# Minibinder variants against a pyridoxamine 5'-phosphate oxidase family protein

The starting design is a 64-residue minibinder with two helices and two strands, set against a bacterial pyridoxamine 5'-phosphate oxidase family protein. Its first strand pairs with a target strand, both helices lie against the neighbouring surface, and an acidic stretch running from helix 2 into the next loop meets target arginines and histidines. Every structure and binding effect here is computed, not measured.

Target sequence: MDLKEYFESHTGTGVLATADAQGNTDAALYSRPHFMEDGTIAFIMNDRLSHRNLQSNPRATYLFIQKGSPREGVRLYLARLREDGDPAVVETLRRHRKPDGDDADKKRFVVYFRIEKTRPLVDPGPGF

Starting binder sequence: SDAALARKAFEGALAAVLESNEKFLASKGITEEEFEEDDMELEISVIVEQVGPDTFSYTVTISD

Folding the sequences together gives this model.
């Protein structure tokens, strides 16, 4: 499956799940990822719990739920590779330029991931 | 069955989250297409309570 084409042709809601080193989990709603030329994906992340979890545990899952078909979508199993907190890099990647003010003062990171595995949103069991 | 009940609770919670996100975005003047492309991160909270044999109540909070 070409995931870039998939996300370009489907609408829906994304959830990123992360965990700390002890396995304490967290989930938040995230816009769809950026697909990089080298085959990695990136999210622009605030310095909140998702980003903090990824500092000690590189594993994440991105759950995408198709609009109108809540049993359809994909799960991406991710491993954090690197990140960049340079505001110039963040603004180069951002899809929409934000106005100045409080939003402009927030620390953001481009966090890059390798996709280790792709599964359908609802995984058929062994007897499917 | 227990499996059917668990599935119903999950589907209801999912629908509640999707509906709450739609209302949250509308309250901010953000279209779903903008949300998908705006590199947004939204915090969520979901509480599911069983209020009858096959009936669930869902409380969802979304914030930026």
């Amino acid at each position: 499956m070409d995931l870039k084409e998939y996300f370009e042709s489907h609408t829906g809601t994304g959830v990123l799940a992360t965990a700390d080193a002890q396995g304490n989990t967290d989930a938040a709603l995230y816009s769809r990822p950026h697909f990089m030329e080298d085959g990695t994906i990136a999210f622009i992340m605030n310095d909140r719990l998702s980003h903090r979890n990824l500092q000690s545990n590189p594993r994440a899952t991105y759950l995408f739920i198709q609009k109108g078909s809540p049993r359809e979508g994909v799960r991406l199993y991710l491993a954090r590779l690197r990140e960049d907190g340079d505001p110039a890099v963040v603004e180069t990647l951002r899809r929409h330029r934000k106005p100045d003010g409080d939003d402009a003062d927030k620390k953001r990171f481009v966090v890059y991931f390798r996709i280790e595995k792709t599964r359908p949103l609802v995984d058929p069991g062994p007897g499917f | 069955s227990d499996a059917a009940l668990a599935r119903k609770a999950f589907e209801g919670a999912l629908a509640a989250v999707l509906e709450s996100n739609e209302k949250f975005l509308a309250s901010k003047g953000i279209t779903e297409e903008e949300f998908e492309e705006d590199d947004m991160e939204l915090e969520i909270s979901v509480i599911v309570e069983q209020v009858g044999p096959d009936t669930f109540s869902y409380t969802v909070t979304i914030s930026d």

Each trial makes substitutions in the current lead, which at first is the starting design.

## Trial 1: E37R

Binder E37, in helix 2, forms a salt bridge with target R32, rests against target R95 and hydrogen-bonds to R95 through its own backbone. Benchmarked against the current lead, the E37R variant ranks lower for predicted binding and is dropped.

No reliable bound pose emerges, so its contacts are unknown. A likely cause is repulsion between the new positive charge and the two target arginines.

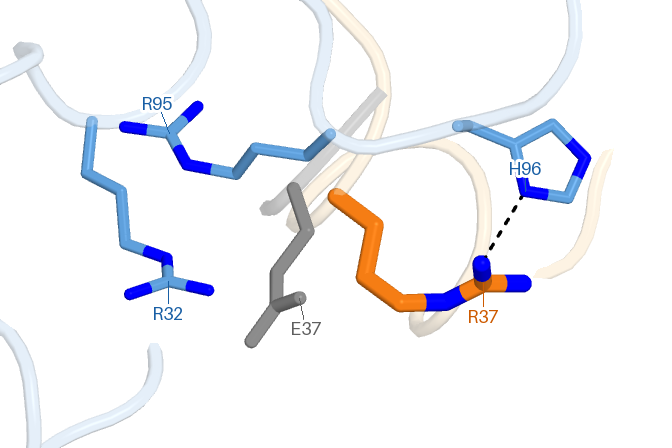
E37R beside target R32, R95 and H96, with the old side chain in gray, the new one in orange and target residues in blue. Each close-up shows one of several predicted models, with close polar atoms joined by dashes; the text follows the consensus of the predictions, so the two can differ.

## Trial 2: D39S

Binder loop residue D39 forms a salt bridge with target R95, touches target H34 and I44, and hydrogen-bonds to target S31, H34 and the R95 backbone. D39S is predicted to render the binder less potent at binding the target, and D39 stays.

The variant cannot be placed with confidence. Serine is short and neutral, so it probably cannot replace the charge pairing.

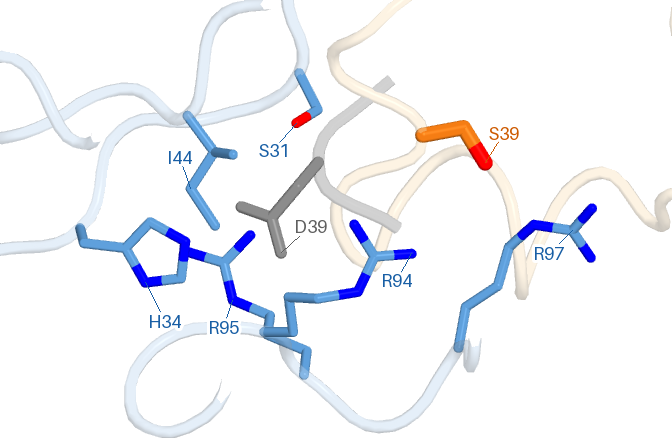
D39S with target S31, H34, I44 and R95.

## Trial 3: E33D

Binder E33, in helix 2, has no consistent contact with the target. In this binder, E33D reduces predicted binding and is not kept.

The pose is uncertain, and contacts do not explain the result. One possibility is that aspartate, a poorer helix former than glutamate, unsettles helix 2.

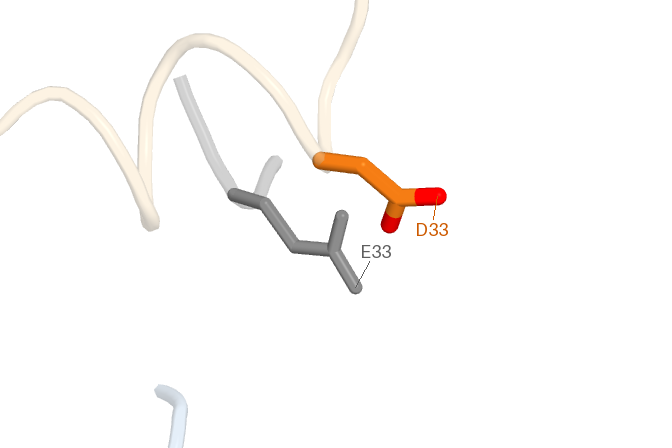
E33D, with no target residue near enough to draw.

## Trial 4: D39L

Leucine replaces binder D39, the loop residue bonded to target S31, H34 and R95. Compared with the current lead, the D39L variant ranks lower for computed binding and is set aside.

Modelling yields no dependable pose. Leucine roughly resembles aspartate in shape, but its side chain offers neither charge nor hydrogen bonds, which suggests that filling this space is not enough.

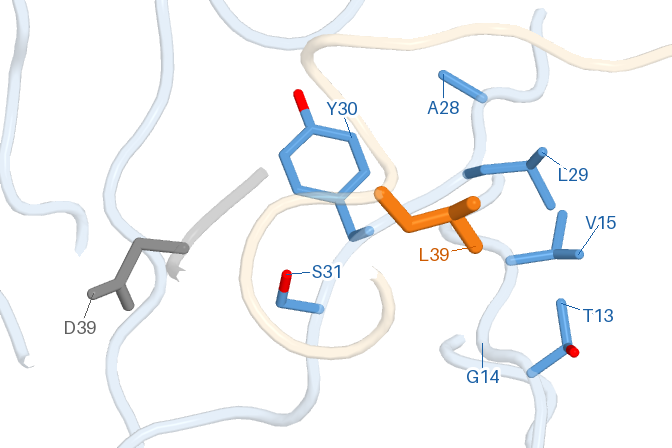
The D39L variant laid onto the earlier design's pose, with target residues including V15, L29, Y30 and S31.

## Trial 5: D38W

Binder D38, in the same loop, lies against target H96 and hydrogen-bonds to it. D38W makes the design a less potent binder in the prediction, so the current lead stands.

The new contacts cannot be assigned reliably. Tryptophan may forfeit the hydrogen bond, and its bulk may be hard for the loop to accommodate.

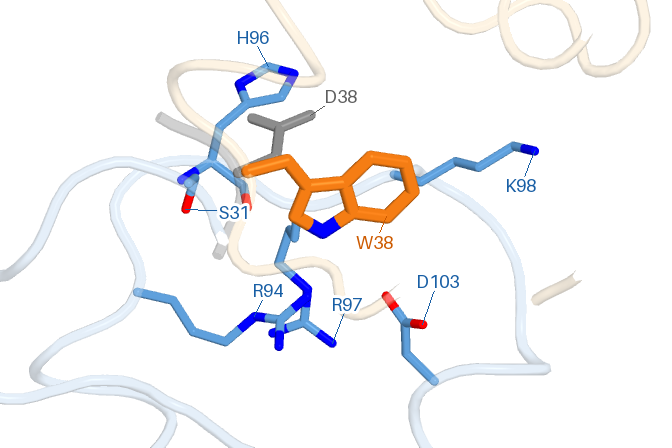
D38W with target R94, H96, R97 and K98.

## Trial 6: E11I

Binder E11, in helix 1, forms a salt bridge with target R71. E11I boosts predicted binding, and the variant becomes the current lead.

Binder I11 has no persistent target contact at this stage, and binder E37 loses its backbone hydrogen bond to target R95, so the contacts do not account for the gain. A nonpolar side chain may simply suit the surroundings of target V122.

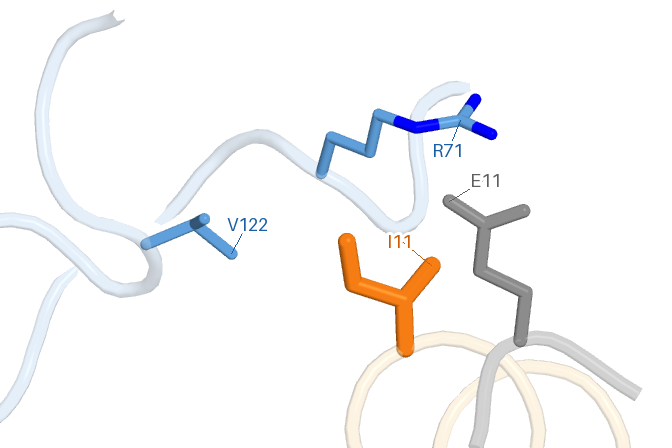
E11I with target R71 and V122.

## Trial 7: I44L

Binder I44, in strand 1, sits against target A28 and L29. Benchmarked against the current lead, the I44L variant ranks higher for predicted binding and is carried forward.

Leucine keeps both contacts and also reaches target V15 and A27. Elsewhere, binder F10 meets target V122, and binder L14 and A15 meet target P70, while the losses include the salt bridge from binder E43 to target R48. Branching farther from the backbone probably lets leucine cover this nonpolar patch more fully.

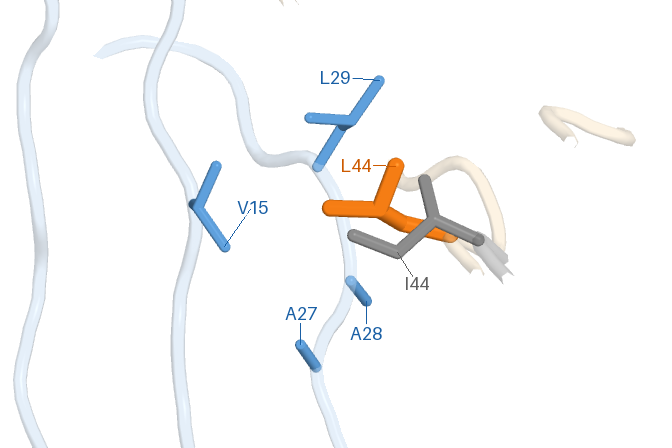
I44L with target V15, A27, A28 and L29.

## Trial 8: D39V

Valine replaces binder D39, which still engages target S31, H34, I44 and R95. D39V is expected to render the binder less potent and is not adopted.

Valine touches target I44 and makes a backbone hydrogen bond to target N46, but its links to S31, H34 and R95 are gone. Binder E37 loses its salt bridge to target R32, and binder F35 and M40 lose hydrogen bonds to target S31. New bonds along strand 1 apparently cannot compensate, suggesting that the acid helps position the surrounding segment.

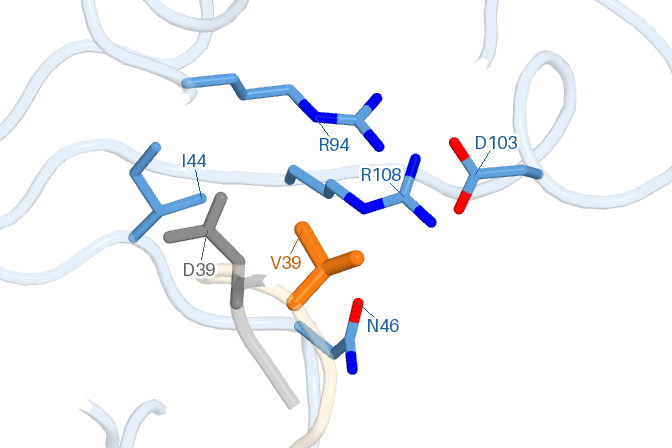
D39V, with the old binder laid onto the new pose, beside target I44, N46 and R94.

## Trial 9: F35I

Binder F35, in helix 2, lies over target L29 and Y30, and its backbone hydrogen-bonds to target S31. In this binder, F35I sharply reduces predicted binding, and F35 stays.

No trustworthy pose is found. Although hydrophobic, isoleucine lacks the broad ring and branches close to the backbone, so it probably fits this surface poorly.

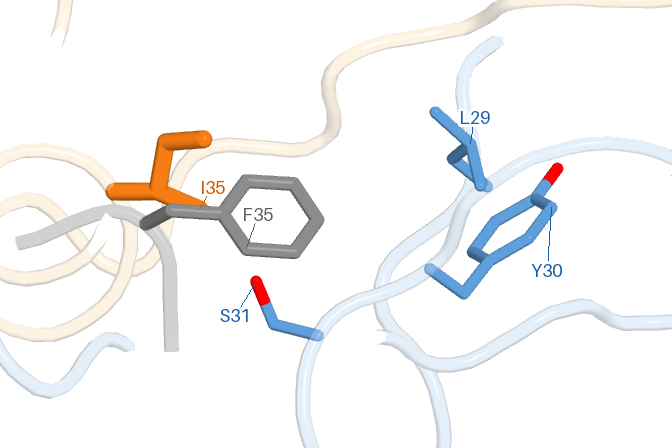
F35I with target L29, Y30 and S31.

## Trial 10: V17I

Binder V17, in helix 1, touches target I65. Set against the current lead, the V17I variant ranks higher for modelled binding and takes its place.

Isoleucine contacts the same residue, and binder E37 gains packing against target R95. The extra carbon may make for a snugger fit, though the contacts offer little explanation.

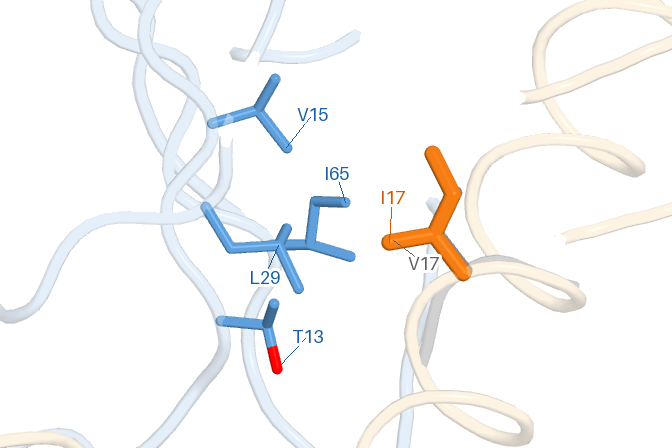
V17I with target T13, V15, L29 and I65.

## Trial 11: E36F

Binder E36, in helix 2, touches target T11, hydrogen-bonds to the backbone of target G12 and shares a backbone hydrogen bond with target R32. E36F is predicted to render the binder more potent at binding the target and is kept.

Phenylalanine preserves the R32 backbone bond and nestles among target F7, T11, G12, S31, R32 and F64. Other contacts shift: binder E33 gains a salt bridge to target K67, for example, while binder I17 parts from target I65. The ring likely fills a partly aromatic pocket, repaying the lost bond to G12.

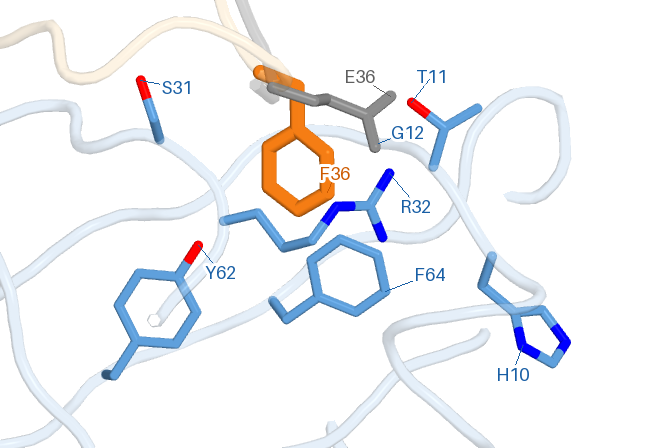
E36F with target T11, G12, S31, R32 and F64.

## Trial 12: L18G/F35R

Binder L18, in helix 1, contacts target T13, I65 and P70, while binder F35 covers target L29 and Y30. Together, L18G/F35R greatly reduces computed binding, and neither substitution is retained.

Glycine only grazes target T13. Arginine hydrogen-bonds to the backbone of target L29, but the ring packing and the bond to target S31 disappear. Losing the ring would fit the F35I result, yet glycine also removes packing and may weaken helix 1, so the effect cannot be assigned to either alone.

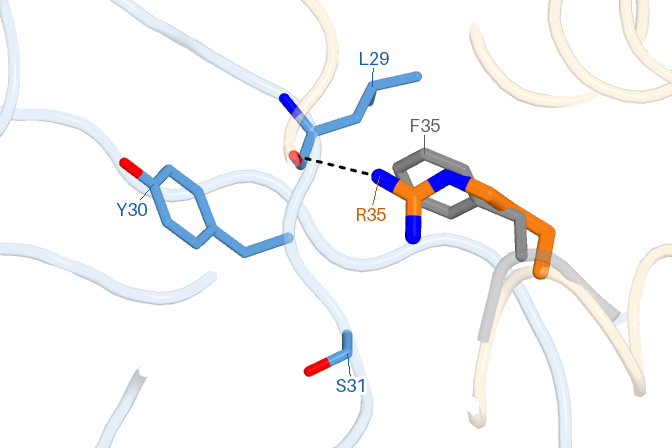
F35R with target L29, Y30 and S31.

## Trial 13: L18E/D39E

Glutamate replaces both binder L18, which rests on target T13, I65 and P70, and binder D39, which engages target H34, I44 and R95. Benchmarked against the current lead, the L18E/D39E variant ranks higher for predicted binding, and both substitutions are carried forward.

Binder E18 merely brushes target T13 and the stretch from I65 to G68. Binder E39 retains the hydrogen bonds and the R95 salt bridge while adding packing against target H34 and R94. Binder I17 also regains target I65, and binder L14 reaches target L63. Unlike serine, leucine and valine, glutamate preserves the charge at position 39, and its length may improve the fit. Neither substitution is tested alone, so their shares are unknown.

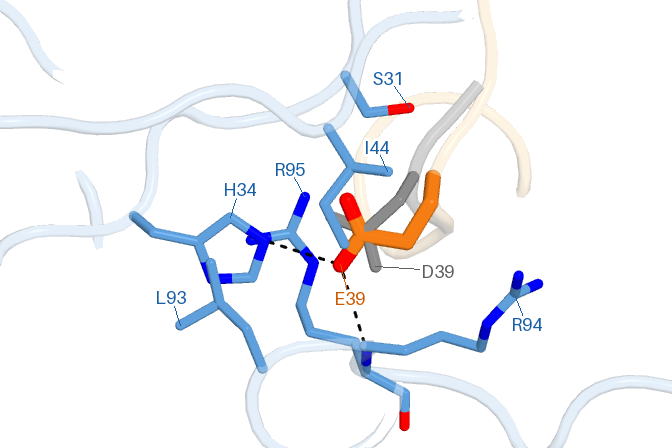
D39E with target H34, I44, R94 and R95.

## Trial 14: M40A

Binder M40, in strand 1, hydrogen-bonds to target S31 through its backbone. M40A leaves the binder less potent in the prediction and is discarded.

Alanine makes the same backbone bonds, but binder E43 loses its packing and salt bridge with target R48, which are present again in the current lead. Methionine may help indirectly by holding the strand in position.

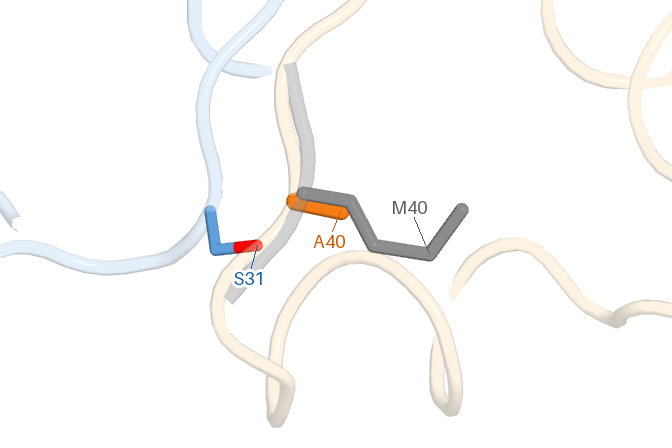
M40A with target S31.

## Trial 15: I62T

Binder I62, in strand 2, leans on target L29. In this binder, I62T reduces modelled binding, so isoleucine stays.

Threonine still touches L29, but binder L44 loses target A28 and binder E32 loses its packing against target G12. A smaller, more polar side chain probably loosens the hydrophobic cluster around target L29.

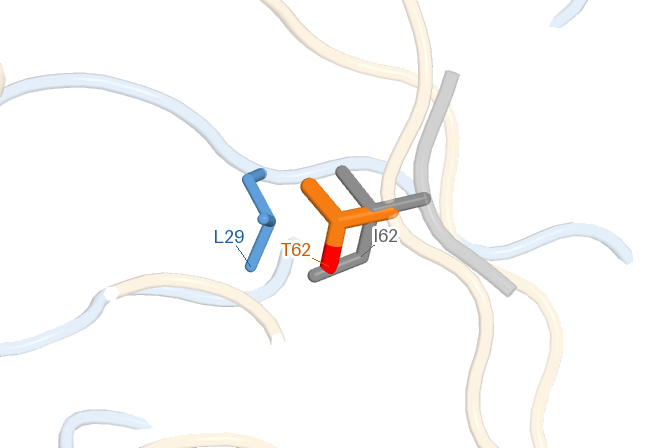
I62T with target L29.

## Trial 16: D64E

Binder D64, at the C terminus, makes a backbone hydrogen bond to target R48. Compared with the current lead, the D64E variant ranks about equally for predicted binding, and D64 is retained.

The bond persists, and binder E33 gains packing and a salt bridge with target K67 without evident benefit. A contact made through the backbone is plausibly indifferent to the length of the acidic side chain.

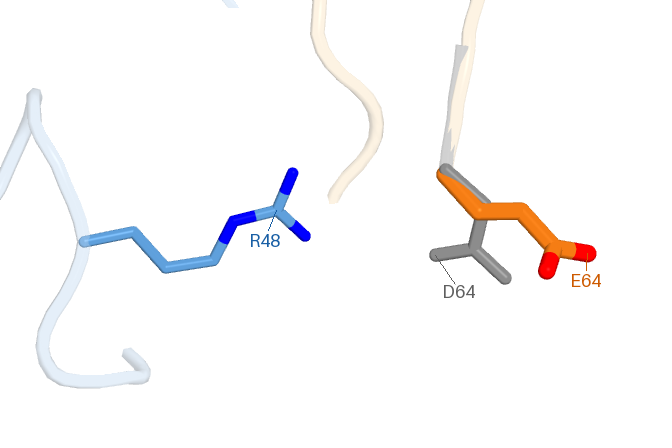
D64E with target R48.

## The final design: E11I/V17I/L18E/E36F/D39E/I44L

The variant from trial 13 is the best overall. It ranks far above the starting design for predicted binding, and its interface is modelled with confidence.

Final binder sequence: SDAALARKAFIGALAAIEESNEKFLASKGITEEEFFEDEMELELSVIVEQVGPDTFSYTVTISD

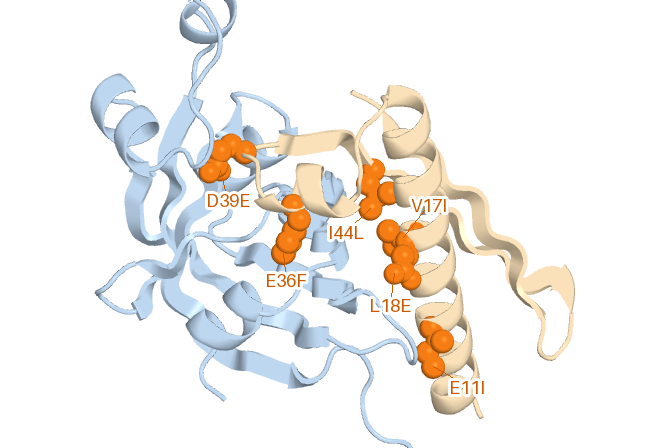
The whole final complex, with the target in pale blue, the binder in pale orange and side chains that differ from the start as orange spheres.

## What the predictions favor against this target

The predictions favor a binder strand that pairs with the backbone of target A27, L29 and S31, surrounded by nonpolar side chains. In the binder, leucine is preferred to isoleucine at 44, isoleucine to threonine at 62, and methionine to alanine at 40. Helix 2 does best with two aromatic rings: binder F35 over target L29 and Y30, and binder F36 beside target F7 and F64. Helix 1 supplies a hydrophobic face, with binder F10, I11, L14 and I17 covering target L63, I65, L121 and V122 in the final model.

The polar patch of target R32, H34, R95 and H96 favors acids at binder positions 37 to 39. Either aspartate or glutamate serves at 39, although glutamate is tested only alongside L18E. Position 64 accepts both about equally.

The predictions argue against a positive charge at binder position 37, tryptophan at 38, a neutral side chain at 39 and loss of the ring at 35. They also counsel care in shortening residues such as binder E33 and M40, whose side chains seem to matter more than their direct contacts suggest.